# Tuning a minibinder against a PaaI family thioesterase

The target was a PaaI family thioesterase from Desulfogranum.

Target sequence: MKVRNSNYMQDVETVFREATFIRELGIKLVTVEPGRCLAEVEVIPAHLQHLHRVHGGVISSLAGHAALGAAISVAAEGDVLVAPEFTFQMFRGVDSGLLQTKAQVIKGGALLIFTEAEVFYNDAAGEHLIAKGNFTFTRAR

Starting binder sequence: SEEADKKARELKKSALANLGKEDAKVAKTILRFLQQNIDVSDKLFEELGEIFMAALKNIAKKTGEPLEDVINRVFGQ

In silico complex, binder last:
């Protein structure tokens, strides 16, 4: 994957640290590489919707912010990206534990970046796919 | 793929002819094409992306709107 910004790791760390909503949810960066970003969140009671499952908004925020990290990793230095469109599918509900997301750039250029992110729940039996989203990023500035 | 690239070159010609005149249609058409034809060459992906952005900037200039608002509106149609 082409690297246009040698400081992409610091920029990705900054958007995880300074996005107050992401911080309030407890979403944390695990790692970022050119075109890939891993993030995670530990489920807490504040994440639960009225039927005691993790709210879809939490899961999509985890996936979307990791997708932003992946997009930044291949964007030009100083670019401000927006994600005006995404699609998201929920495959199963969860109510506790650690959620992890793997985001990947599937096609990227200087002005448009298409990404996907998969969200996983892990237990003693292994890793389970619980959701998948596609996020489109474009340069706003 | 060669088929996707052929379609991309045809779209590029049409989009350039309509740039400045039908900017919203140009931007929307390019966006949907690229979303459906991920296998176009990197060169054509970049070239169509440039026309997409030029169309968005034309709209922003004409309407006085911030580019981000134009982007949201085009994606939302």
């Amino acid at each position: 994957m082409k690297v246009r910004n040698s400081n992409y790791m610091q920029d990705v760390e900054t958007v995880f640290r300074e996005a107050t909503f992401i911080r309030e949810l407890g979403i944390k960066l695990v790692t970022v590489e050119p075109g890939r970003c891993l993030a995670e969140v530990e489920v807490i009671p504040a994440h639960l919707q009225h039927l005691h499952r993790v709210h879809g908004g939490v899961i999509s925020s985890l996936a979307g912010h990791a997708a932003l990290g992946a997009a930044i990793s291949v964007a030009a230095e100083g670019d401000v990206l927006v994600a005006p469109e995404f699609t998201f599918q929920m495959f199963r509900g969860v109510d506790s534990g650690l959620l992890q997301t793997k985001a990947q750039v599937i096609k990227g250029g200087a002005l448009l970046i298409f990404t996907e992110a998969e969200v996983f729940y892990n237990d003693a039996a292994g890793e389970h796919l619980i959701a998948k989203g596609n996020f489109t990023f474009t340069r706003a500035r | 793929s060669e088929e996707a690239d052929k379609k991309a070159r045809e779209l590029k010609k049409s989009a350039l002819a309509n740039l400045g005149k039908e900017d919203a249609k140009v931007a929307k058409t390019i966006l949907r094409f690229l979303q459906q034809n991920i296998d176009v060459s990197d060169k054509l992906f970049e070239e169509l992306g440039e026309i997409f952005m030029a169309a968005l900037k034309n709209i922003a200039k004409k309407t006085g709107e911030p580019l981000e608002d134009v982007i949201n509106r085009v994606f939302g149609q």

Every structure and binding effect described here was computed, and none was measured.

## Step 1: Position 40

Mutating V to Q at position 40 lowered computed binding relative to the starting design. Either loop residue hydrogen-bonded to target K107 through its backbone, but nearby binder I38 lost its packing against target F114, a possible cause of the drop.

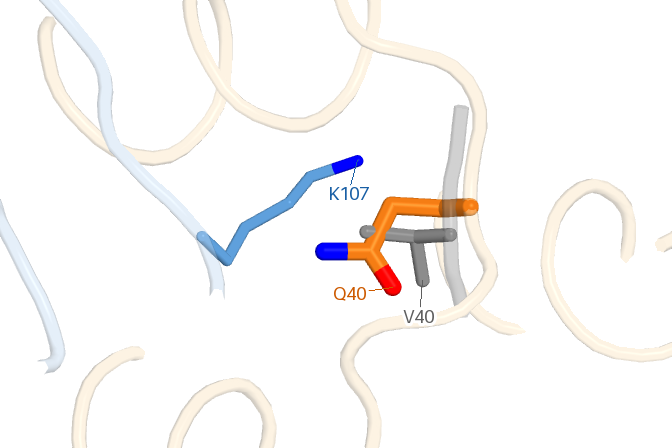
V to Q at position 40 beside target K107, with the old side chain gray, the new one orange and the target blue. Here and below, any dashes link polar atoms that lie close in one sampled model; the text counts only contacts that most of the models share.

## Step 2: Position 34

With L to V at position 34, in helix 2, the design was predicted to bind worse. The shorter valine still reached target F114. Contacts formed elsewhere, but apparently did not compensate for binder F75 leaving target E85 and T136.

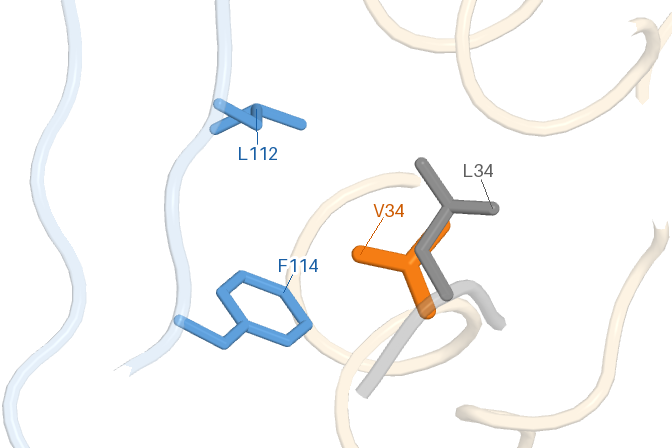
L to V at position 34, with target L112 and F114.

## Step 3: Position 32

R to Y at position 32, also in helix 2, left computed binding about the same. Arginine had formed a salt bridge with target E85, while tyrosine found no steady partner, suggesting that this particular bridge was dispensable. The starting sequence remained the working design.

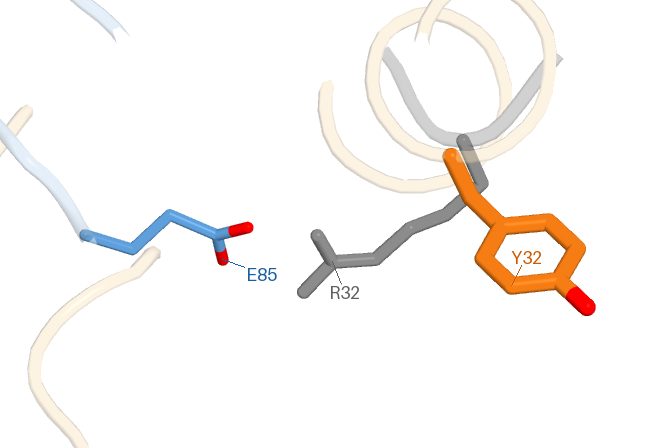
R to Y at position 32, with target E85.

## Step 4: Position 72

N to F at position 72 raised computed binding and entered the working design. From helix 4, asparagine had only grazed target P84, whereas phenylalanine lay against both V82 and P84. The ring probably helped by covering this nonpolar patch.

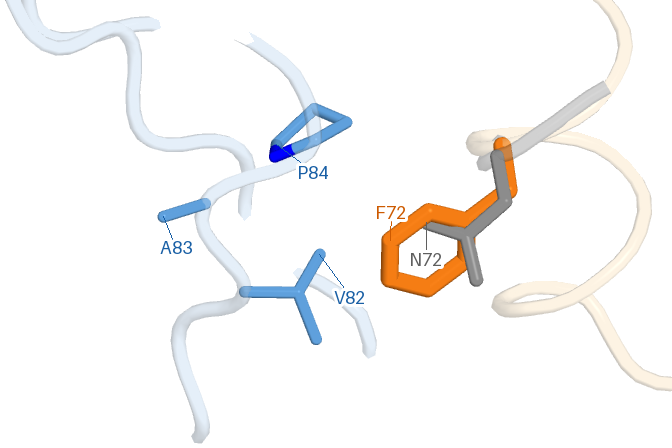
N to F at position 72, with target V82, A83 and P84.

## Step 5: Position 71

After I to Q at position 71, computed binding went down, so isoleucine stayed. It had nestled among target V82, P84, T138 and A140. Glutamine instead hydrogen-bonded to target T138 and the R139 backbone, seemingly a poor trade, since a polar group must shed water to enter such a site.

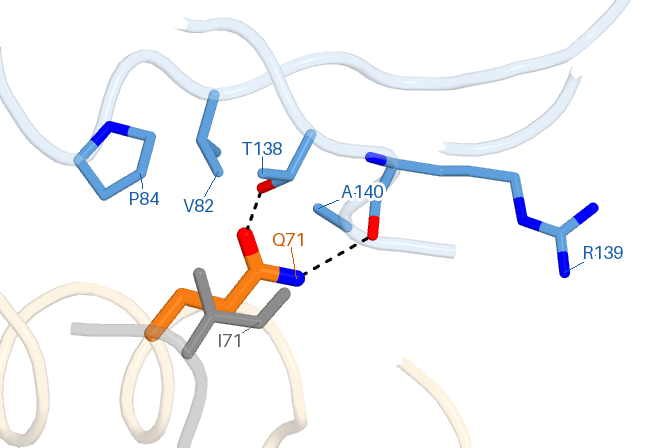
I to Q at position 71, with target V82, P84, T138, R139 and A140.

## Step 6: Position 41

S to T at position 41 made little difference to computed binding and was not kept. Both loop residues merely brushed target K107, and the added methyl group gained no contact.

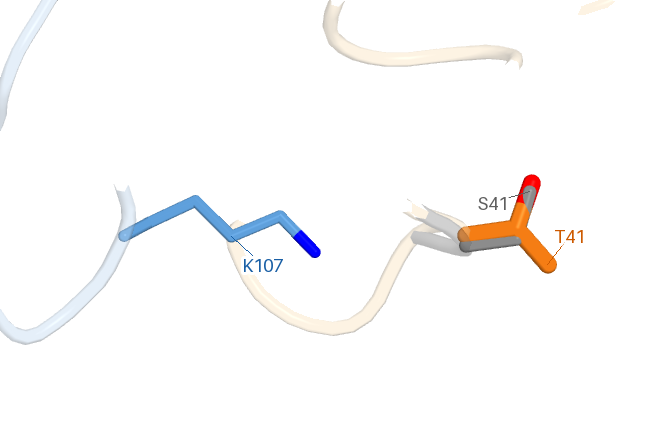
S to T at position 41, with target K107.

## Step 7: Position 45

The mutation F to M at position 45, in helix 3, gave a design predicted to bind worse. Phenylalanine had spanned target K107, G108, G109, L112 and F114, but methionine retained only K107 and F114. Binder E46 also lost its hold on target G109 and A110. A broad ring likely suited the flat surface beside the glycines better than a flexible chain did.

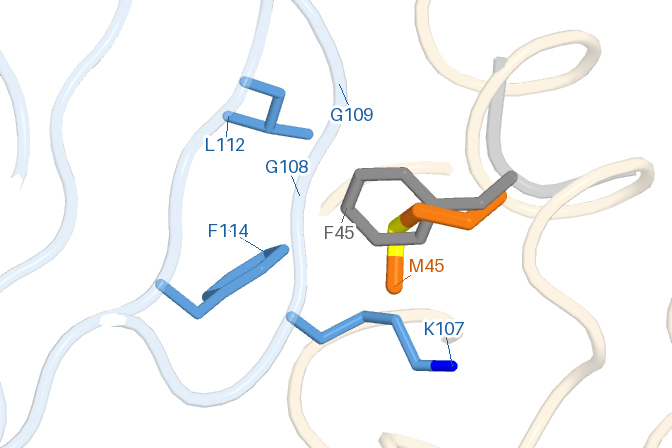
F to M at position 45, with target K107, G108, G109, L112 and F114.

## Step 8: Position 35

Q to I at position 35, in helix 2, sent computed binding down. Isoleucine preserved the packing against target F114 but could not replace glutamine's hydrogen bond to target E85. That acidic side chain appeared to need a polar partner here.

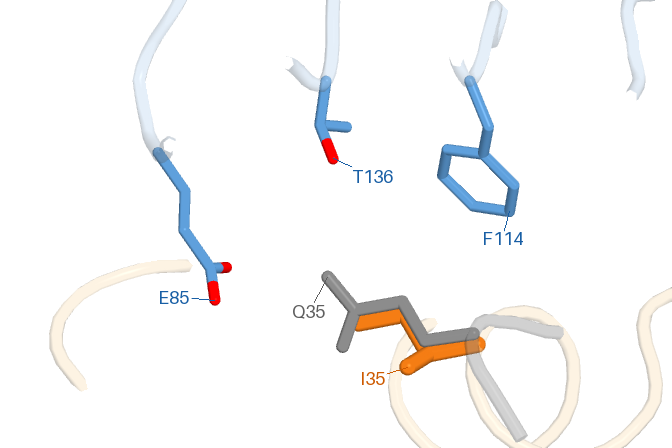
Q to I at position 35, with target E85, F114 and T136.

## Step 9: Position 67

With L to Y at position 67, in helix 4, computed binding held roughly steady. Leucine only skimmed target A140 in the working design, while tyrosine and neighboring binder E68 both settled against it. The extra contact brought no evident benefit, and leucine stayed.

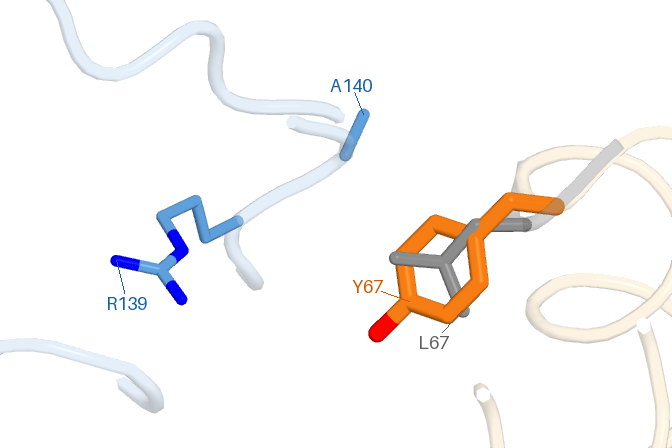
L to Y at position 67, with target R139 and A140.

## Step 10: Position 57

Changing K to R at position 57, in helix 3, scarcely moved computed binding, and lysine was retained. Either residue placed a positive charge near target R139, so any repulsion presumably persisted.

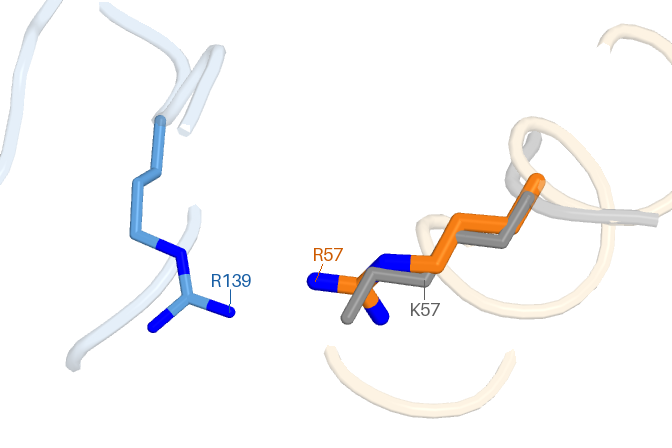
K to R at position 57, with target R139.

## Step 11: Position 40

A design carrying V to F at position 40 was predicted to bind worse. As with glutamine, the backbone bond to target K107 survived while binder I38 came off target F114. Two chemically different, larger replacements had the same effect, suggesting that compact valine helped shape the loop.

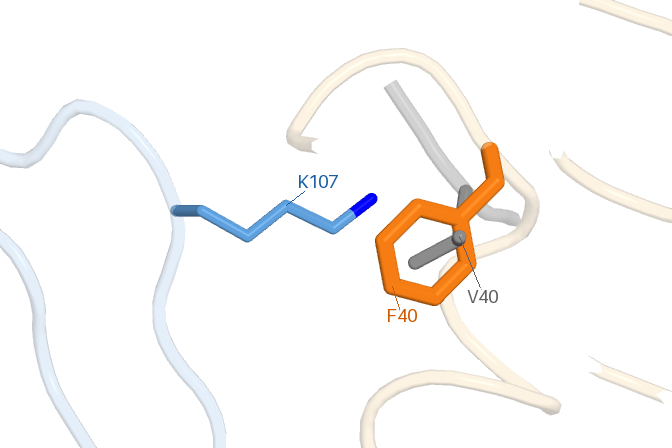
V to F at position 40, with target K107.

## Step 12: Position 52

F to E at position 52, in helix 3, reduced computed binding. Phenylalanine had rested against target L112, whereas glutamate hardly reached L112 or T138, and binder F75 lost contact with target E85 and T136. A charge was probably unwelcome beside the target's leucine.

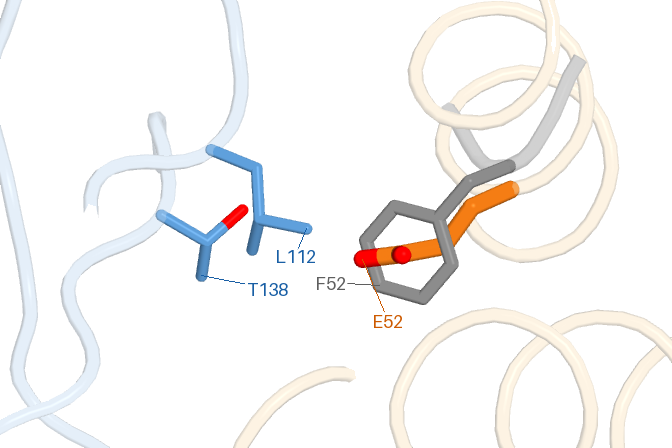
F to E at position 52, with target L112 and T138.

## Step 13: Position 34

Following L to R at position 34, the design was predicted to bind far worse. Arginine still lay against target F114, though binder E46 lost its hydrogen bond to the target A110 backbone. These contacts did not explain so large a drop, but burying a charge may have contributed.

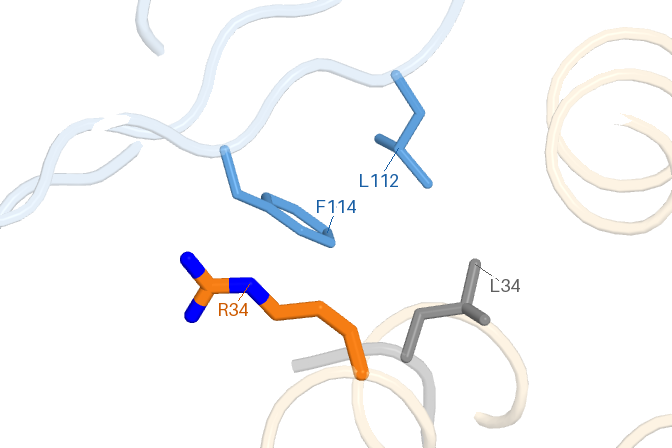
L to R at position 34, with target L112 and F114.

## Step 14: Position 46

E to D at position 46, in helix 3, left computed binding essentially level and was set aside. Glutamate had formed a salt bridge with target R4, touched G109 and hydrogen-bonded to the A110 backbone. The shorter aspartate only grazed the latter two. Those interactions may have mattered little, or been offset as binder I38 regained contact with target K107.

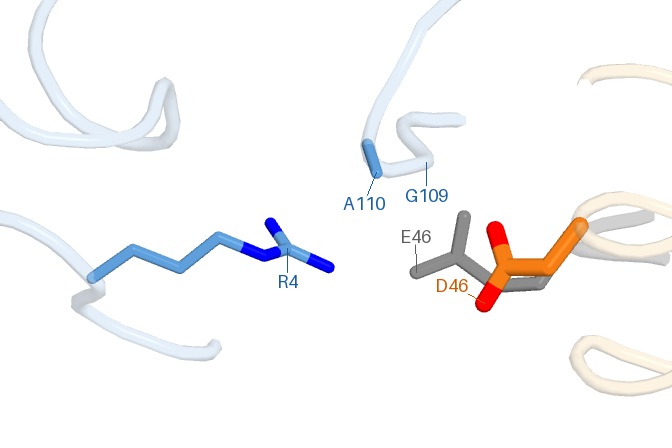
E to D at position 46, with target R4, G109 and A110.

## Step 15: Position 35

With Q to Y at position 35, the design was predicted to bind about as well as the working design, which kept glutamine. Tyrosine maintained the hydrogen bond to target E85 and the packing against F114. An added hydrogen bond to target T136 gave no clear advantage.

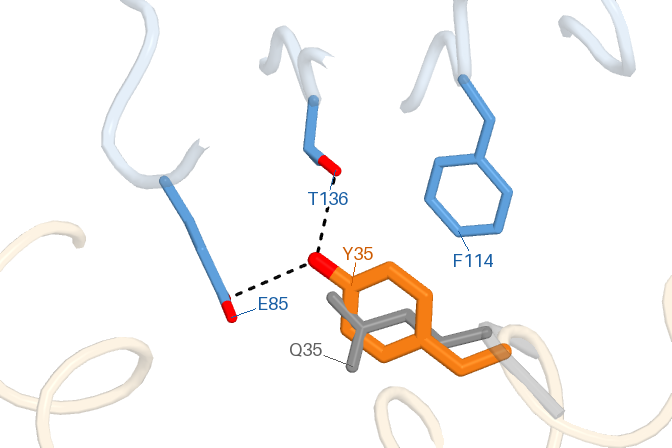
Q to Y at position 35, with target E85, F114 and T136.

## Step 16: Position 35

Q to K at position 35 produced a variant predicted to bind better, which became the working design. Lysine stayed against target F114 and replaced the hydrogen bond to E85 with a salt bridge. Pairing with that acid plausibly explained the whole series: nonpolar isoleucine fell behind, the neutral hydrogen-bond donors tied, and the positive charge led.

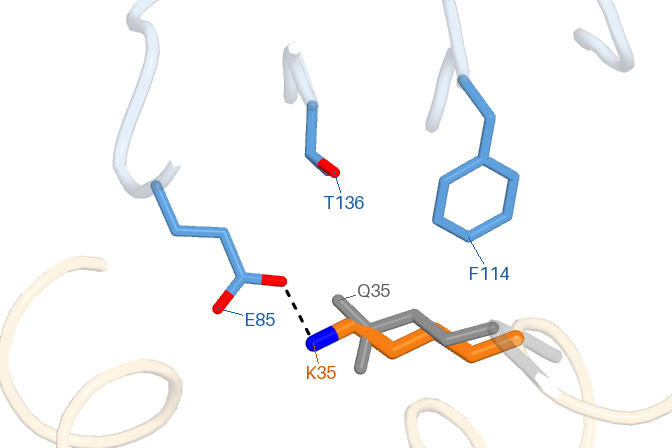
Q to K at position 35, with target E85, F114 and T136.

## Step 17: Position 49

On mutating G to A at position 49, computed binding went up, and alanine was carried forward. Its methyl group pressed against target L111, which glycine had scarcely reached, and may also have steadied helix 3. This apparently outweighed binder F45 and E46 losing their packing against target G109, and E46 its bond to the target A110 backbone.

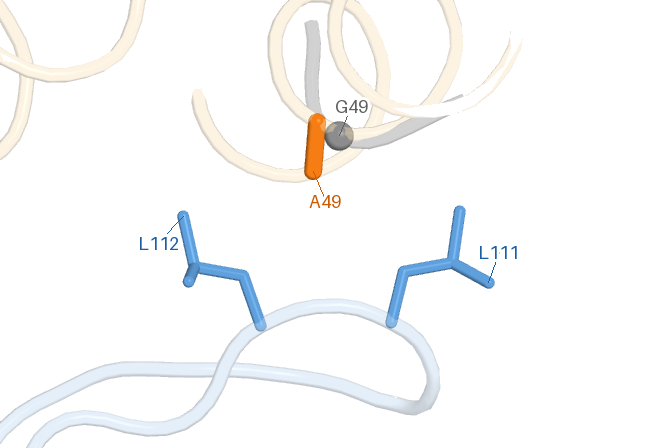
G to A at position 49, with target L111 and L112.

## Step 18: Position 46

E to D at position 46, now made in the updated working design, had no appreciable effect on computed binding and was not adopted. The salt bridge to target R4 gave way to a glancing contact with G109, again suggesting that the bridge contributed little.

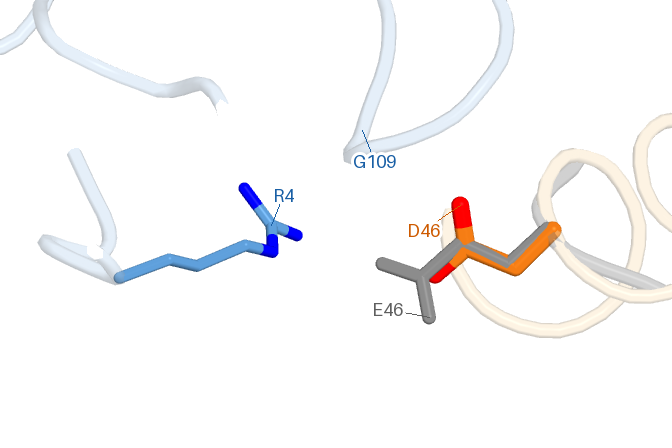
E to D at position 46, with target R4 and G109.

## The resulting design

The best design combined Q to K at position 35, G to A at position 49 and N to F at position 72. It was predicted to bind far better than the starting design, and its interface was modelled with confidence.

Final binder sequence: SEEADKKARELKKSALANLGKEDAKVAKTILRFLKQNIDVSDKLFEELAEIFMAALKNIAKKTGEPLEDVIFRVFGQ

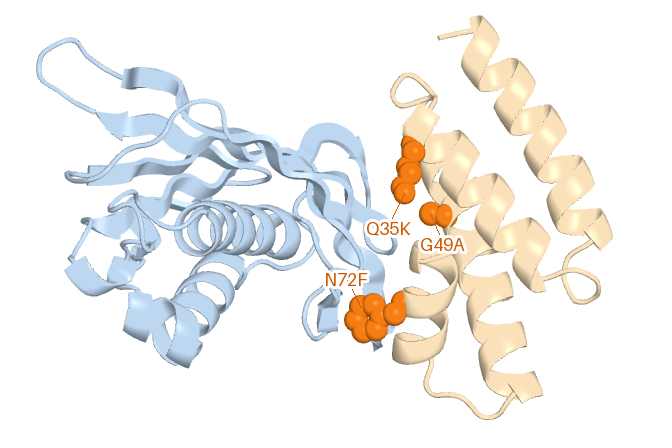
The final complex, with the target pale blue, the binder pale orange and the mutated side chains as orange spheres.

## What this target wants from a binder

The predictions favored nonpolar coverage of the target's strands and adjoining loops. Binder L34 and I38 met target F114, the ring of binder F45 spread across target K107, G108, L112 and F114, and the small binder A49 reached target L111. On helix 4, binder I71, F72 and F75 covered the patch around target V82 and P84. The clearest polar preference was a positive side chain at binder position 35, where lysine paired with target E85. Binder D42 also formed a salt bridge, with target K107, but its contribution was not tested.

The predictions disfavored polar or charged replacements at binder positions 34, 52 and 71, a shorter side chain at 34, loss of the ring at 45, a purely nonpolar residue at 35, and larger residues in place of V40. Extra hydrogen bonds alone did not improve computed binding, and at position 71 they were no substitute for close hydrophobic packing.